A helical binder for this STAS domain-containing protein from Pseudomonadota had to fit a mostly helical surface on which hydrophobic side chains lay among serines and charged groups. The chemical problem was to complement both the nonpolar and the polar parts of that surface. All structures and binding outcomes described here were computational predictions, not experimental measurements.

Target sequence: MNDLGDRIEVAGAMTLAAAKALLAEGKTFLARADAVFDLAGVTDVDSSGLAVVFGWQREAKRLGKNIRIANPPHNLRSLADVYGVSELLPF

Starting binder sequence: SEEEERRARALFIVAIMLEIIDKFLDEIPKNGPLGKLARELYPKFARIYDEIFDDDADEEEFIKKAKEFIEKYRKLIKLIKKIIKKKKQ

Here is the predicted structure of the unmutated complex.
Amino acid sequence: MNDLGDRIEVAGAMTLAAAKALLAEGKTFLARADAVFDLAGVTDVDSSGLAVVFGWQREAKRLGKNIRIANPPHNLRSLADVYGVSELLPF
Amino acid sequence: SEEEERRARALFIVAIMLEIIDKFLDEIPKNGPLGKLARELYPKFARIYDEIFDDDADEEEFIKKAKEFIEKYRKLIKLIKKIIKKKKQ
């Protein structure tokens, strides 16, 4: 993940295999500042991608930080809609 | 693979439940039976969420635990989702 100053660039897979690393790295950014996670470079997602976003959101709440997600992939948004949880996400 | 997809869905469902419980604790009386139940469940769901990342985790056993836990508390989850949905309006 790359800190671009005004947003954090996420690239590659948001899948089960990547989930632990993504969660941990996002938490380190949230420890320092409010974060906008830009998902435009994400090429592959599964249901654990939403779990990661929820994990980042819980950490942000714990630290009193603001979180947003920019450019969520279509299938990530579709999963959120199917489960009726889009309202819980920082899109 | 199908097994990875099931684990991913189980992790996702547990993550949703953690988010709902966290929000729910903000909205309900702390000493009520539902508040007590939610505070009991939070660390259990958090442990399941963390366990899916273990290197040598038994994926089938984890999926079974997650499904059993989610099914046991299905009615509570539905109620919490209704509360959150109403609050957004």

The binder had three helices and made most of its contacts through the first, with help from the second.

The first variant changed L to F at position 18, Y to R at position 49 and F to V at position 53. In the binder, L18 lay against target R58, Y49 touched target L23 and hydrogen-bonded to the backbone of A51, and F53 covered target A19 and K20. It ranked worse, leaving the starting binder as the working design. No reliable binding mode emerged, and the three replacements could not be judged separately.

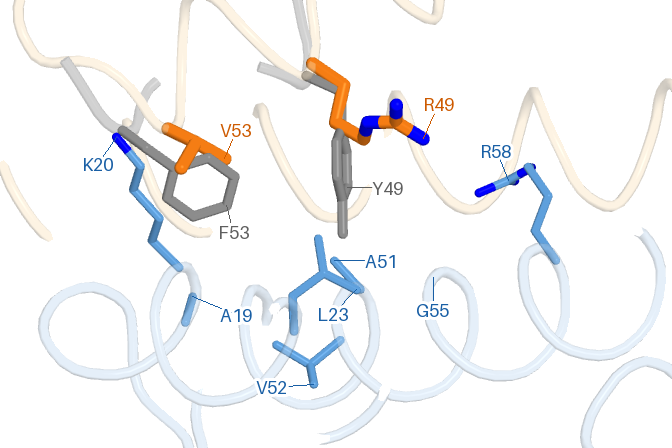
Y to R at 49 and F to V at 53 near target A19, K20, L23 and A51, with old side chains gray, new ones orange and target residues blue. Dashes in these pictures mark polar contacts in a single prediction; the text follows the consensus of the predictions, so the two can differ.

Next came A to L at position 46, a second-helix site with no persistent target contact. Predicted affinity was higher, and this became the working design. The leucine only grazed target R58, but binder E19 and Y49 also gained contacts with that arginine, so the added bulk may have helped organize its surroundings.

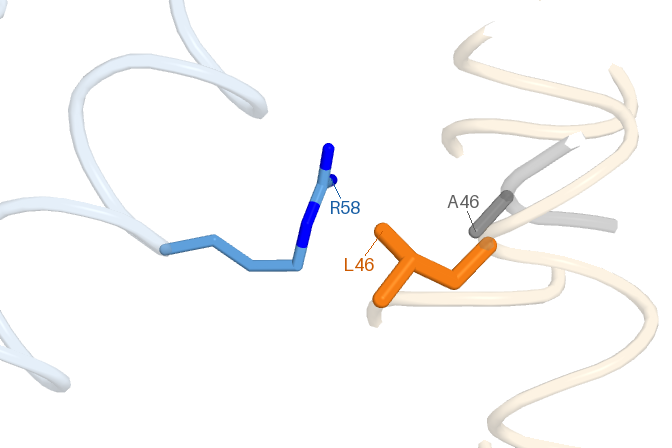
A to L at position 46, beside target R58.

L to Q at position 18 altered the leucine resting on target R58. The variant ranked far worse and was dropped. It could not be placed on the target with confidence. Arginine has a hydrocarbon stem beneath its charged tip, and a polar amide was probably a poor substitute for leucine there.

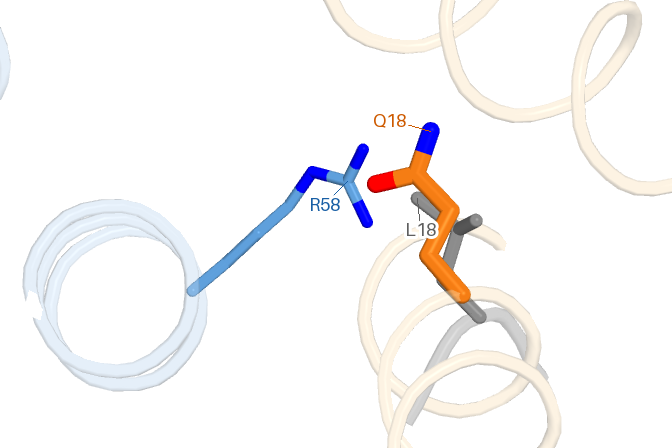
L to Q at position 18, beside target R58.

A to V at position 8 was paired with F to W at position 53. The alanine touched target L16 and made a backbone hydrogen bond to S47, while the phenylalanine covered target A19, K20 and L23. The pair was predicted to be severely damaging and was discarded. No dependable complex was obtained; either larger side chain might have crowded its site.

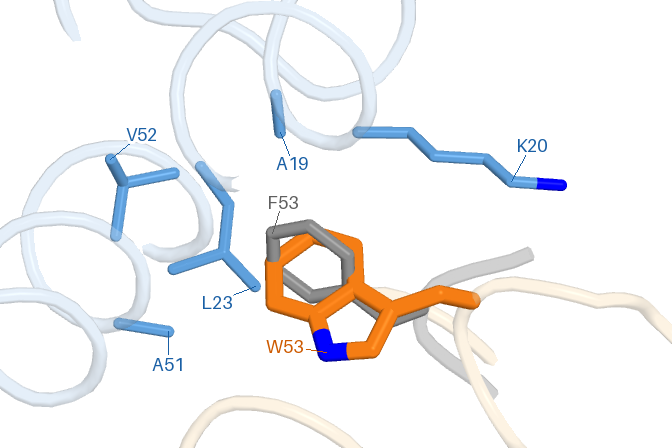
F to W at position 53, near target A19, K20, L23, A51 and V52.

F to G at position 12 removed a ring that contacted target S47, L50 and Y83. This was predicted to stabilize the complex and was carried forward. Glycine barely reached target S47 and A51, but binder I13 now met Y83 and binder I16 met L50. Although glycine usually weakens a helix, losing the ring plausibly let this one settle closer.

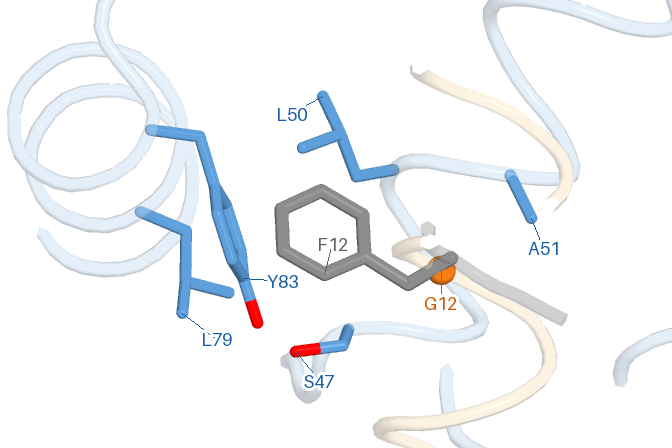
F to G at position 12, among target S47, L50, A51, L79 and Y83.

Another variant combined E to L at position 4, which brushed target L16, with L to Y at position 18, against target R58. Predicted affinity was much lower, and neither replacement was kept. Both new residues retained those contacts, but binder E19 lost its hold on target Q57 and L88, and binder D26 its salt bridge to K61. Despite new contacts elsewhere, the bulky tyrosine may have displaced the helix, though its effect was not isolated.

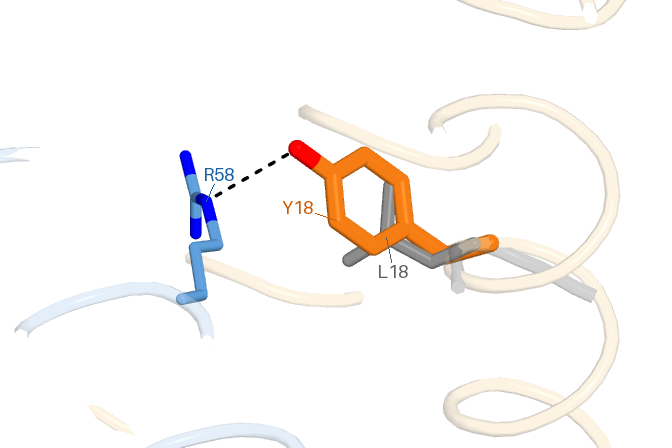
L to Y at position 18, beside target R58.

I to V at position 16, E to A at position 19 and D to L at position 55 were made together. The isoleucine touched target L50, F54, Y83 and V85; the glutamate touched target F54 and L88 and hydrogen-bonded to Q57; the loop aspartate paired with target K20. The variant ranked better and became the working design. Valine kept Y83 and V85, alanine kept F54, leucine found no steady partner, and binder D22 switched its salt bridge from K61 to R58. Smaller nonpolar residues may have suited this hydrophobic patch, but credit belonged to the set.

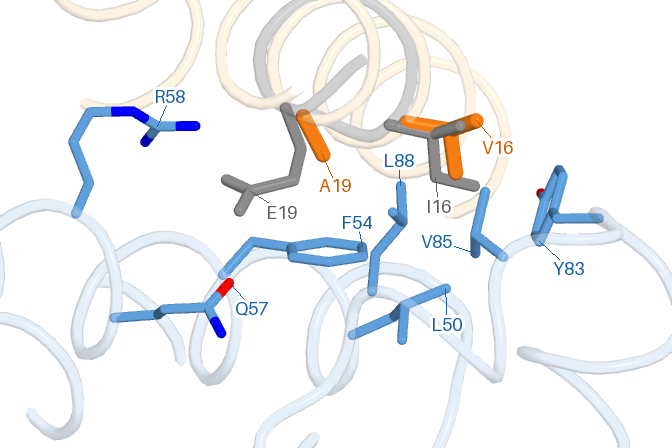
I to V at 16 and E to A at 19, near target L50, F54, Q57, R58, Y83, V85 and L88.

A to S at position 8 added a hydroxyl to a residue now resting on target D46. It was predicted to destabilize the complex and was not adopted. Serine formed hydrogen bonds with target D46, S48 and the backbone of S47 and S48, which perhaps failed to repay the cost of removing these groups from water.

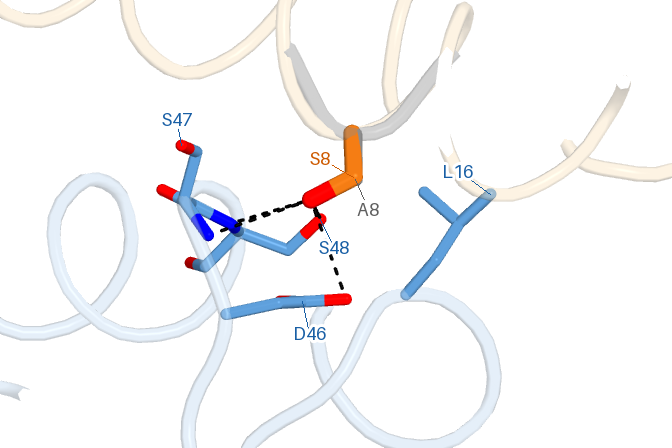
A to S at position 8, near target L16, D46, S47 and S48.

The following variant changed L to P at position 11, A to V at position 19 and I to L at position 20. The original residues respectively contacted target S48 and A51, contacted F54, and skimmed V85 and L88. The combination was predicted to be tolerated, without displacing the working design. Proline met L16 and S48, valine kept F54, and leucine met V85. New hydrogen bonds from the binder backbone to target S47 may have offset lost packing at binder R7 and A8.

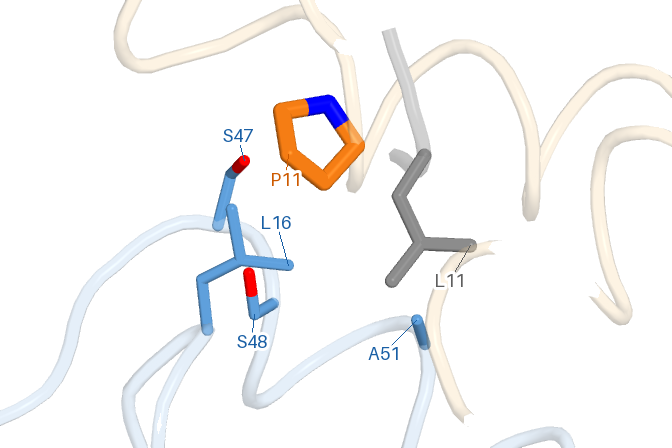
L to P at position 11, near target L16, S47, S48 and A51.

R to A at position 7, which lay on target L16, accompanied I to Y at position 77, which had no regular target partner. This ranked far worse and was set aside. Alanine hardly reached L16, and tyrosine only brushed target Y83. Lost coverage of L16 or disruption by the new ring could have been responsible.

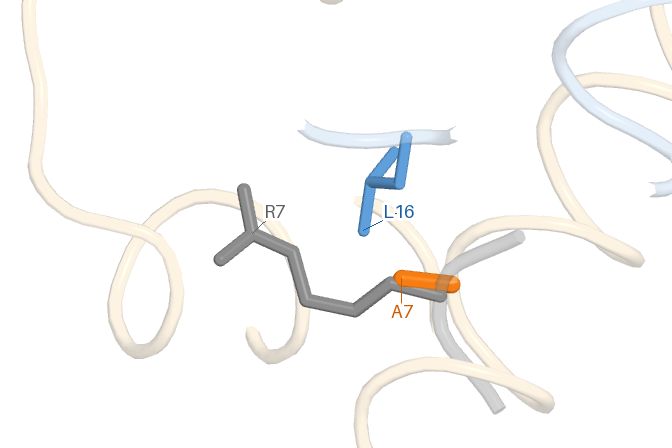
R to A at position 7, beside target L16.

E to M at position 4 and L to M at position 18 revisited the light contact with target L16 and the packing against target R58. The pair was predicted to be advantageous and joined the working design. M4 settled on L16, whereas M18 only grazed R58 and binder L46 made firmer contact with it. Flexible, nonpolar methionine may have fitted both sites, although their contributions were not separated.

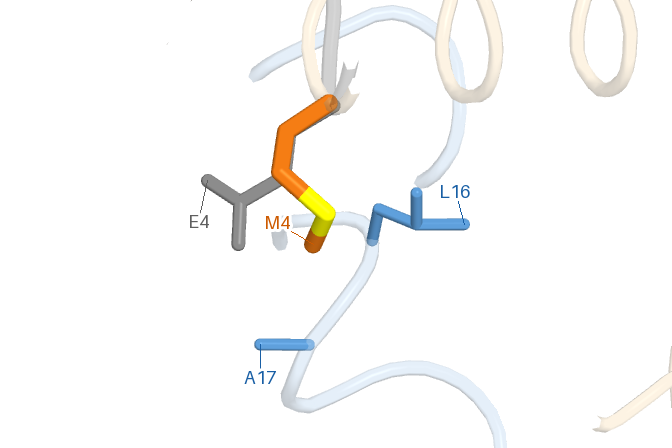
E to M at position 4, near target L16 and A17.

R to M at position 7 and A to G at position 15 altered contacts with target L16 and A51, respectively. Predicted affinity was essentially unchanged, so the working design stood. Methionine still covered L16, suggesting that reach mattered more there than charge, while glycine lightly touched target A51 and F54.

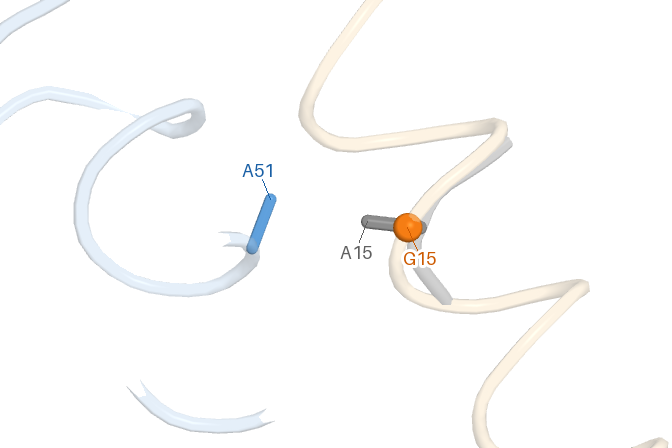
A to G at position 15, beside target A51.

I to L at position 83 involved a third-helix residue with no lasting target contact. It ranked about the same and was not retained. Leucine likewise stayed clear of the target, consistent with a neutral exchange of similar side chains.

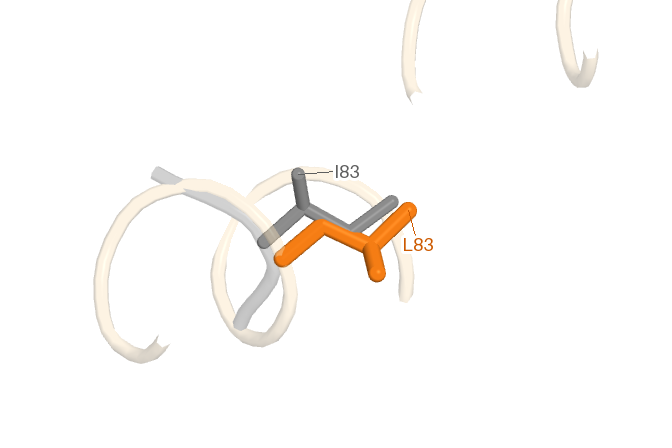
I to L at position 83, with no target residue close enough to draw.

D to Q at position 26 neutralized a residue salt-bridged to target K61. The replacement was predicted to be tolerated but was not taken up. Glutamine barely met K61; binder D22 left R58 to pair with that lysine, possibly compensating.

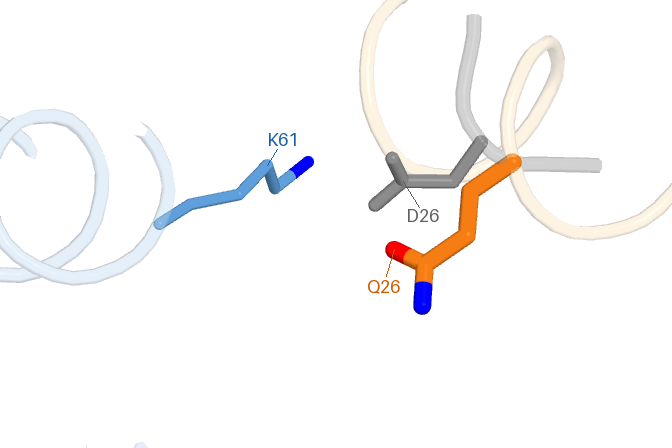
D to Q at position 26, beside target K61.

F to K at position 53 exchanged the ring spanning target A19, K20, L23 and A51 for a charged chain. Predicted affinity fell sharply, and phenylalanine stayed. Lysine kept only L23 and brought its positive charge near target K27, so lost packing and repulsion probably both contributed.

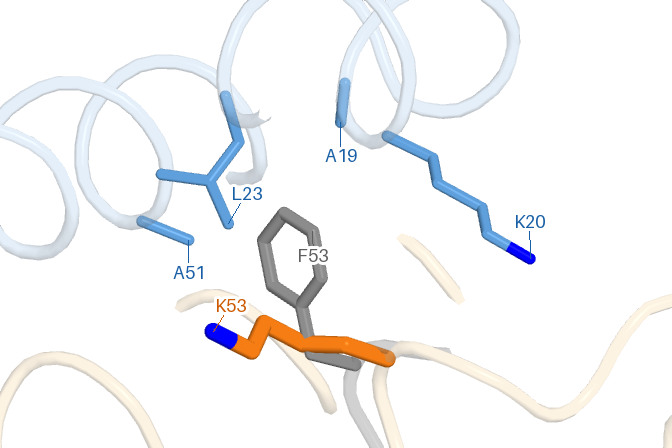
F to K at position 53, near target A19, K20, L23 and A51.

K to P at position 88 changed a residue near the binder's C-terminus that made no steady target contact. The ranking hardly moved, and the working design was kept. Proline also found no partner, and probably disturbed little so near the helix end.

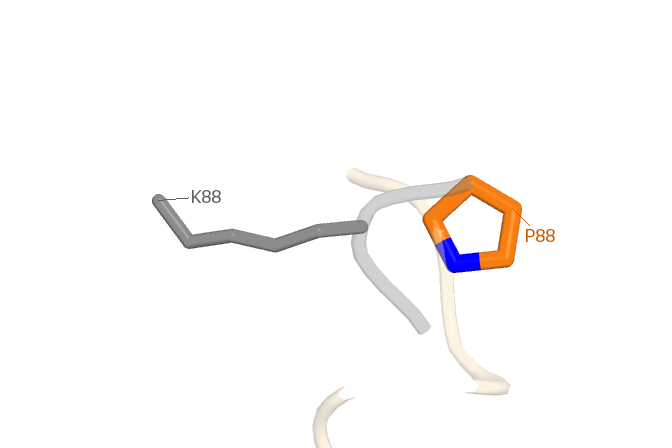
K to P at position 88, with no target residue close enough to draw.

The best design overall carried M4, G12, V16, M18, A19, L46 and L55. It ranked far better than the start, with a confidently modelled interface.

Final binder sequence: SEEMERRARALGIVAVMMAIIDKFLDEIPKNGPLGKLARELYPKFLRIYDEIFDLDADEEEFIKKAKEFIEKYRKLIKLIKKIIKKKKQ

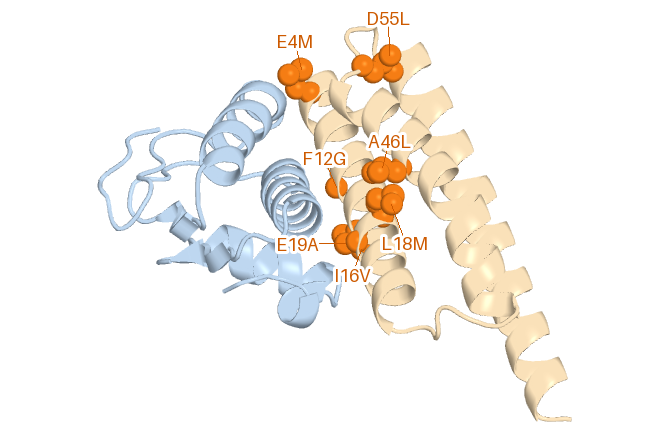
The final complex, with the target pale blue, the binder pale orange and side chains differing from the start shown as orange spheres.

Against this target, the predictions favored a first helix with small residues along its central contact face: alanine at 8, glycine at 12, alanine or glycine at 15, and compact nonpolar side chains at 16 and 19 facing target Y83, V85 and F54. They favored long side chains at binder positions 4 and 7 to cover target L16, leucine or methionine at 18 and leucine at 46 beside target R58, and phenylalanine at 53 across target A19, K20, L23 and A51. Binder D22 and D26 complemented target R58 and K61, although the charge at 26 appeared dispensable.

The predictions argued against phenylalanine at 12, serine at 8, glutamine at 18 and lysine at 53. With less certainty, because other replacements accompanied them, they also disfavored aromatics at 18, valine at 8, alanine at 7, tyrosine at 77, arginine at 49, and valine or tryptophan at 53. Overall, a close nonpolar fit appeared to matter more than additional hydrogen bonds.